Scientist: The target is the YbjN domain-containing protein from Henriciella mobilis: MEARPMKSLLIAAGLLALSLSAHAQETIVEYLSDDVVQTAFTENGSSDAQKLSSDGDEPIWAGTIDGYTIYLSGVACDEMNQQCQGLRLISIQNYPSNVTDKAAFLASTNEMFAAVKTASFDDESWMINYYVILNGGVTQQNINELTGIYVDLVETMFDRLSGDAEASE

The starting nanobody, numbered sequentially along its chain, is: EVQLVESGGGLVQPGGSLRLSCVGSLRIIGYFDLGWYRQAPGQEPEFLARITRFGKIDYADSVKGRFTISRDLAKSTVYLQMDYLKPEDTAVYYCNADLKEMGINIWGQGTQVTVSS

The predicted pose of the binder on its target:
Amino acid sequence: MEARPMKSLLIAAGLLALSLSAHAQETIVEYLSDDVVQTAFTENGSSDAQKLSSDGDEPIWAGTIDGYTIYLSGVACDEMNQQCQGLRLISIQNYPSNVTDKAAFLASTNEMFAAVKTASFDDESWMINYYVILNGGVTQQNINELTGIYVDLVETMFDRLSGDAEASE
Amino acid sequence: EVQLVESGGGLVQPGGSLRLSCVGSLRIIGYFDLGWYRQAPGQEPEFLARITRFGKIDYADSVKGRFTISRDLAKSTVYLQMDYLKPEDTAVYYCNADLKEMGINIWGQGTQVTVSS
């Protein structure tokens, strides 16, 4: 009968570990944190996500997903930048060398998807933005999924831009 | 917290060479534009070289042909190879990591280069 108590203890420990894992996937996120960000990147295949900002500054992370550099910033932060009620996913690009009318270029990129906003930063660079509100709570799984979808939209946008460049030659 | 540490400075004779290294406390070189600057006593800081996140390289005219910027992504290190050094190259040399779109700009503490007989 010695095996039953040991098997029962091991089974109970295993069931507890599975229950904790399932509960963590359903965790409600109301504020951005390093753990939330790291999970979103690792669930999308990034092993190199890092916080770039100093403590006390607006929080910013960067990582690589499917060969794309993705920046993530906290938004709607308290005065000490310790609690942020939103996040923004950002891809930074240089304007293609053949673009002479940047306003028209940006307008065309903004027509592609409802989910992202493209905007100029300066004469050299533009950004693809996706803003997410955490107010009212979202699951960690939702944040993981929207991160992956954002990268897919970025890839699709670049594919279309490459096709347009070929057609206009 | 991201920090930059320069090394490789020292005393060298005119015509000599030095290689400066800049190592980040994090994996920074893929996320930032990287550059080298210098400041001599009583002078304004001077841009020398930059390598962007997209691999574009720019040099100041004063060092073009003598200085070479490079990076090693695996080692998270940016380099400045300095050849044919002149007394006028005497300065404190600084590494810079810049992510202008996100408002992040990071400087190292600097390394002294002295070109003298």

Colleague: All structures and binding effects here come from predicted complexes and their interface scores, not from measurements.

Scientist: What happens with Phe32 to Leu in the binder's CDR1, together with Glu101 to Asp in CDR3?

Colleague: The modelled interface deteriorates sharply. Glu101 lies against target Ile92, Phe121 and Met127 and hydrogen-bonds to Ser125. Asp has the same charge but is one carbon shorter, and keeps only Phe121. Next door, binder Lys100 loses its salt bridges to target Asp122 and Glu124. Leu32 also only grazes target Leu52, where the Phe ring rested, so either edit could be responsible. The starting design remains our template.

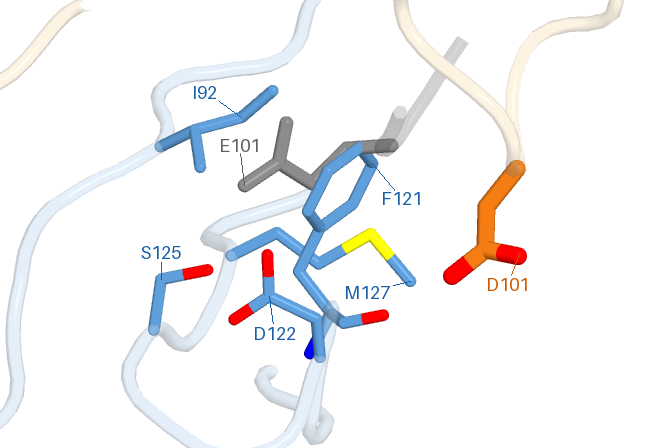
Glu101 to Asp, with the old side chain gray, the new one orange, and target Ile92, Phe121, Asp122, Ser125 and Met127 blue. Here and below, any dashes link polar atoms that lie close in one sampled model; the description keeps to bonds found in a majority of the models.

Scientist: And Leu99 to Asp, in CDR3?

Colleague: That is predicted to be severely damaging. Leu99 sits against the ring of target Tyr71, and a carboxylate would plausibly be costly to strip of water there. The mutant cannot be placed reliably on the target, though, so its contacts are unknown.

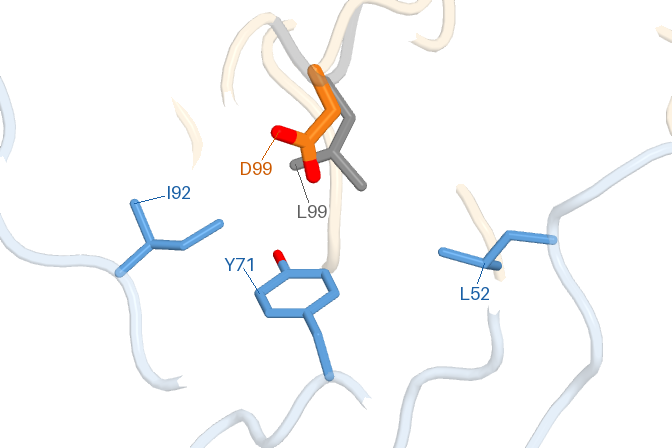
Leu99 to Asp, with the mutant laid onto the template's pose, beside target Leu52, Tyr71 and Ile92.

Scientist: How about Leu26 to Gly, in CDR1?

Colleague: It is computed to be favorable, and Gly26 enters the template. Leu26 leans on target Gln50, whereas Gly hardly reaches it, so the contacts at this position don't explain the gain. Glycine's backbone freedom may let the loop settle more comfortably.

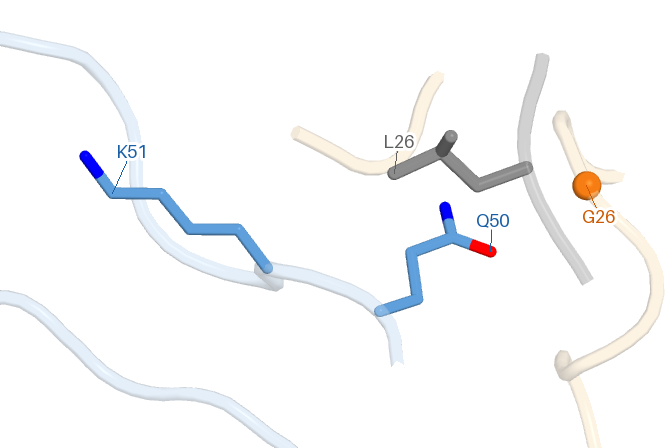
Leu26 to Gly near target Gln50 and Lys51.

Scientist: What about Arg53 to Tyr in CDR2, with Ile104 to Leu in CDR3?

Colleague: This mutant is far inferior by the score. Arg53 only brushes the target, while Tyr packs against target Ile92 and hydrogen-bonds to its backbone. Leu104 keeps Ile's contacts with target Leu52 and Ile60 and adds Ser53. However, binder Lys100 loses target Phe121 and Glu124, and binder Glu101 loses Ile92. Those losses may outweigh the additions, but I can't assign them to one edit.

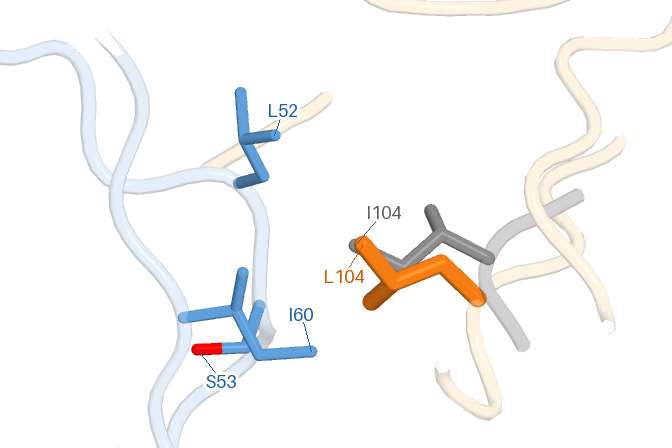
Ile104 to Leu among target Leu52, Ser53 and Ile60.

Scientist: What does Ile28 to Pro do in CDR1?

Colleague: It is predicted to impair binding. Both residues touch target Gln50 and Leu52, but with Pro, binder Tyr31 loses its contact with target Gly63 and its backbone hydrogen bond to target Tyr71. Proline's constrained backbone may shift the rest of the loop.

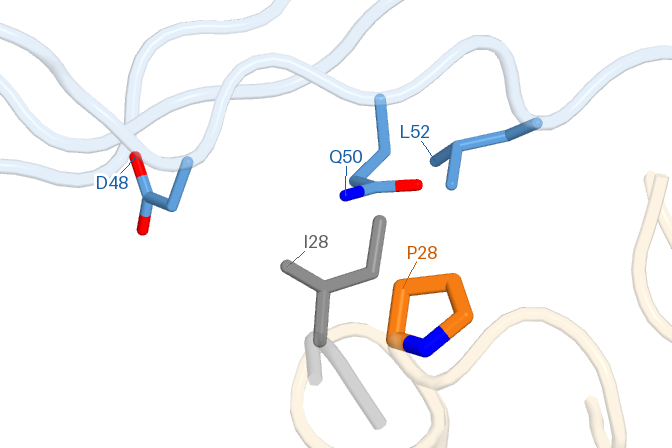
Ile28 to Pro beside target Asp48, Gln50 and Leu52.

Scientist: And Lys100 to Thr, in CDR3?

Colleague: The edit is computed to be strongly unfavorable. Lys100 lies along target Phe121 and pairs its positive charge with Asp122 and Glu124, a good match for an aromatic patch with an acidic rim. Short, neutral Thr makes no lasting contact. Binder Glu101 also loses target Ile92 and Ser125, and new packing elsewhere apparently cannot compensate.

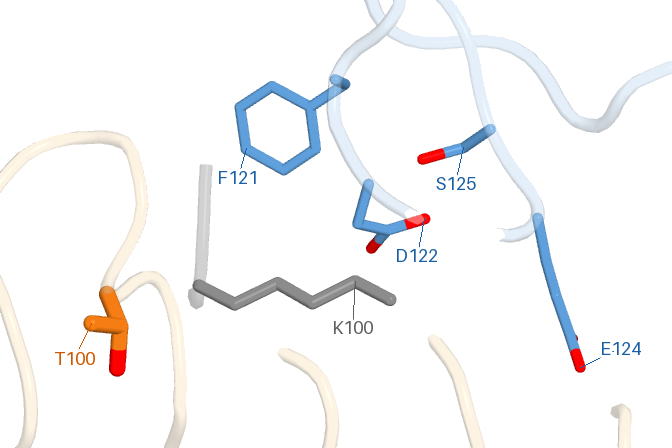
Lys100 to Thr with target Phe121, Asp122, Glu124 and Ser125.

Scientist: Back in CDR1, how does Ile28 to Val fare?

Colleague: It is predicted to be tolerated, with essentially no change, and the template keeps Ile. Val preserves the packing against target Gln50 and Leu52 and, unlike Pro, leaves binder Tyr31's contacts intact. A smaller branched side chain seems sufficient here.

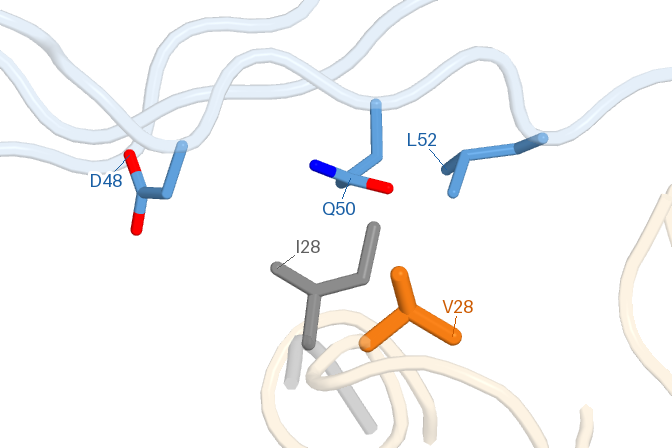
Ile28 to Val beside target Asp48, Gln50 and Leu52.

Scientist: What about Glu101 to His, in CDR3?

Colleague: The modelled interface deteriorates badly. His touches target Phe121 but gives up Ile92, Met127 and the hydrogen bond to Ser125. Binder Lys100 loses its packing and salt bridges too. Since this is a single edit, it suggests that Glu101 both fits its own site and helps position its neighbor.

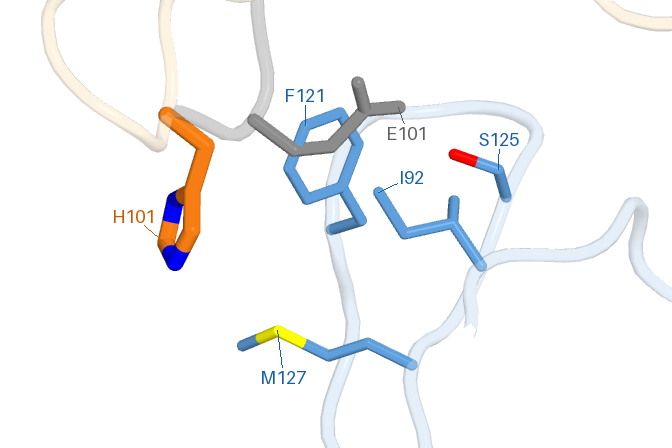
Glu101 to His with target Ile92, Phe121, Ser125 and Met127.

Scientist: And Tyr31 to Ala in CDR1, combined with Ile104 to Leu in CDR3?

Colleague: The pair is predicted to improve binding, and both edits join Gly26 in the template. Tyr31 hydrogen-bonds to target Asp48 and Thr64 and touches Leu52, Ala62, Gly63, Thr69 and Tyr71. Ala retains only the packing and backbone hydrogen bond with Tyr71, while Leu104 again adds target Ser53.

Elsewhere, the backbone of binder Val2 now hydrogen-bonds to that of target Leu52, the backbone of binder Ser25 bonds to target Gln50, and binder Ile28 reaches target Ala62. Removing the bulky ring may let this region seat differently, but neither edit appears alone, so the credit stays with the pair.

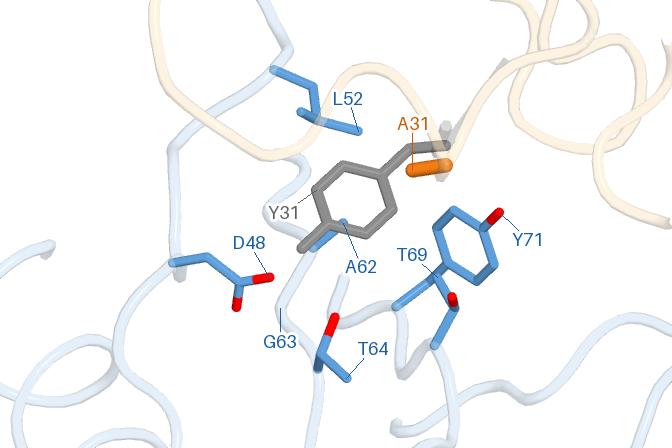
Tyr31 to Ala with target Asp48, Leu52, Ala62, Gly63, Thr64, Thr69 and Tyr71.

Scientist: From there, what does Leu104 to Tyr do?

Colleague: That mutant is inferior to the template by the score. Tyr keeps Leu's packing against target Leu52, Ser53 and Ile60 and adds a hydrogen bond to the Leu52 backbone. The contacts don't account for the result, although the larger, more polar ring may fit less comfortably.

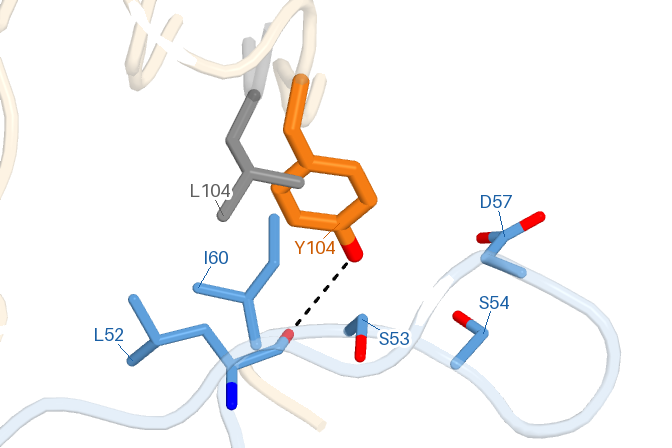
Leu104 to Tyr among target Leu52, Ser53, Ser54, Asp57 and Ile60.

Scientist: How about Gly26 to Asn plus Arg27 to Ile, both in CDR1?

Colleague: Together they are computed to be unfavorable. Asn26, like Gly, scarcely meets the target. Arg27's backbone hydrogen-bonds to target Gln50, whereas Ile27 merely skims target Leu52. Backbone hydrogen bonds from binder Glu1, Val2 and Ser25 to target Lys51, Leu52 and Gln50, respectively, also disappear. One or both edits probably reshape the loop and disturb the nearby N-terminus.

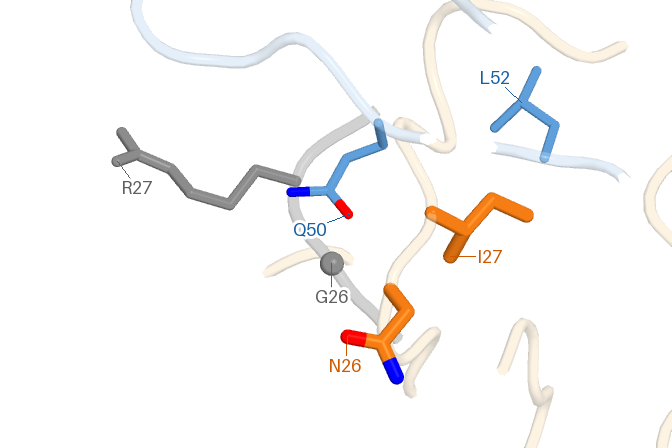
Gly26 to Asn and Arg27 to Ile near target Gln50 and Leu52, with the old binder laid onto the new pose.

Scientist: And in CDR3, Glu101 to Tyr with Met102 to Leu?

Colleague: This combination is predicted to be damaging. Tyr101 keeps target Phe121 and Met127 but loses Ile92 and Ser125. Met102 rests on target Ile60 and Ile90, and Leu trades Ile90 for Tyr71 and Phe121. Binder Lys100 again loses its salt bridges, echoing the earlier Glu101 replacements, though Leu102 may contribute.

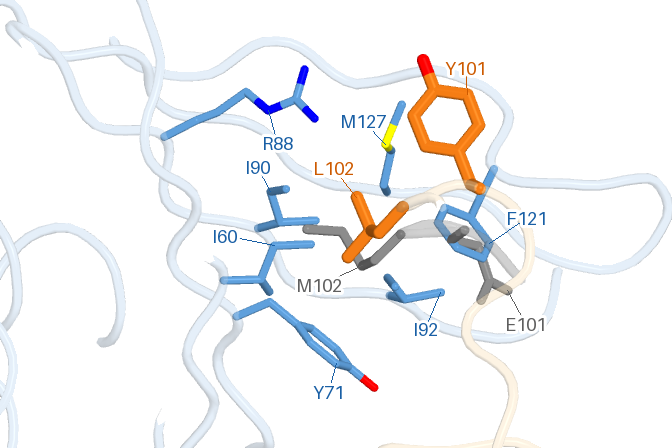
Glu101 to Tyr and Met102 to Leu with target Ile60, Tyr71, Ile90, Ile92, Phe121 and Met127.

Scientist: What comes of Gly26 to Leu in CDR1, with Glu101 to Arg in CDR3?

Colleague: The modelled interface deteriorates. Leu26 makes only glancing contacts, and binder Glu1 and Val2 lose their backbone pairing with the target. Arg101 touches target Phe121 and hydrogen-bonds to its backbone, but lacks Glu's contacts with Ile92, Ser125 and Met127. With both regions disturbed, the effects can't be separated.

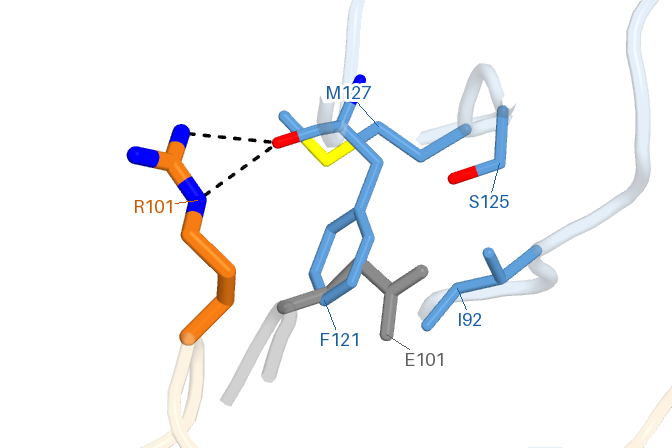
Glu101 to Arg with target Ile92, Phe121, Ser125 and Met127.

Scientist: What about Leu104 to Asn?

Colleague: It is predicted to impair binding greatly. Asn hydrogen-bonds to target Asp57 but abandons the packing on Leu52, Ser53 and Ile60. Binder Val2 also loses its backbone bond, Leu99 its contact with target Tyr71, and Lys100 its salt bridge to target Glu124. A polar contact seems a poor substitute for covering this largely hydrophobic patch.

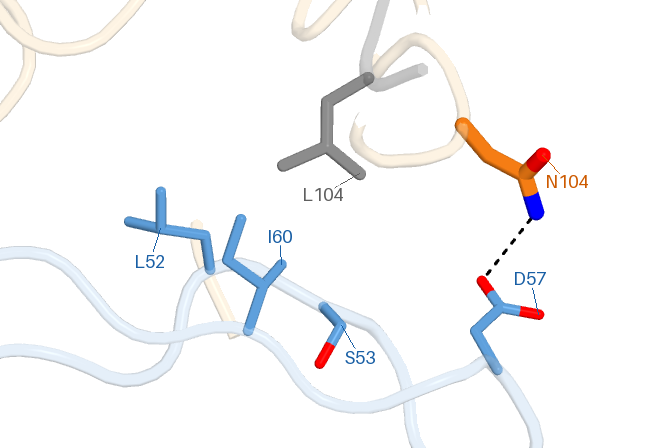
Leu104 to Asn among target Leu52, Ser53, Asp57 and Ile60.

Scientist: And Ile28 to Thr in CDR1, with Lys100 to Pro in CDR3?

Colleague: By the score, this mutant is far inferior. Thr28 exchanges packing on target Gln50, Ala62 and Gly63 for a hydrogen bond to Gln50. Pro100 has none of Lys's hold on target Phe121, Asp122 and Glu124, and binder Glu101 loses target Ile92 and Ser125. That resembles Lys100 to Thr, so losing Lys may be enough, but Thr28's share is unknown.

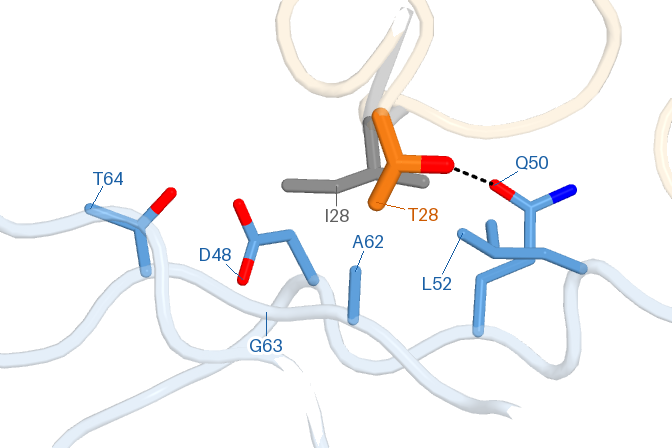
Ile28 to Thr with target Asp48, Gln50, Leu52, Ala62, Gly63 and Thr64.

Scientist: Which design is best overall?

Colleague: The template carrying Leu26 to Gly, Tyr31 to Ala and Ile104 to Leu. It is superior to the start by the score, and its interface is predicted with confidence. Its sequence is: EVQLVESGGGLVQPGGSLRLSCVGSGRIIGAFDLGWYRQAPGQEPEFLARITRFGKIDYADSVKGRFTISRDLAKSTVYLQMDYLKPEDTAVYYCNADLKEMGLNIWGQGTQVTVSS

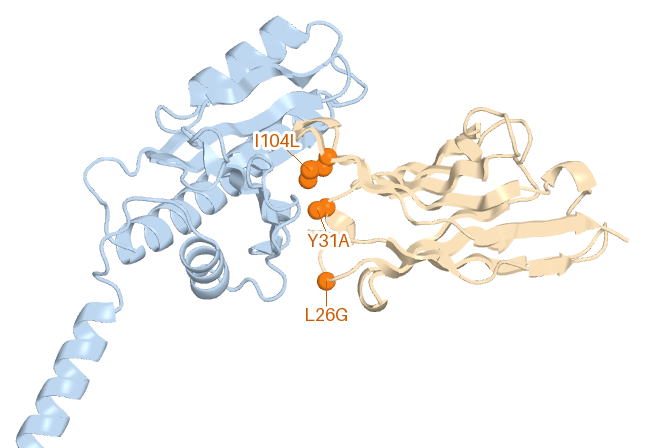
The whole final complex, with the target pale blue, the binder pale orange, and side chains that differ from the start as orange spheres.

Scientist: So what does this target want from a binder?

Colleague: The predictions favor a CDR3 with long, charged side chains at 100 and 101: Lys to span target Phe121, Asp122 and Glu124, and Glu to reach Ile92, Ser125 and Met127. Around them they favor nonpolar residues, with binder Leu99 on target Tyr71 and binder Leu104 on target Leu52 and Ile60. Binder Met102 covers target Ile60 and Ile90, though its contribution is never isolated.

In CDR1 they favor Gly26, a branched hydrophobic residue at 28, and Ala31 when paired with Leu104. That arrangement accompanies hydrogen bonds from the binder's backbone to target Gln50, Lys51, Leu52 and Tyr71.

They argue against replacing Lys100 or Glu101, and against Asp at 99, Pro at 28, and Asn or Tyr at 104. Extra side-chain contacts are no guarantee of better predicted binding, especially when they come at the expense of Lys100's salt bridges or the backbone hydrogen bonds.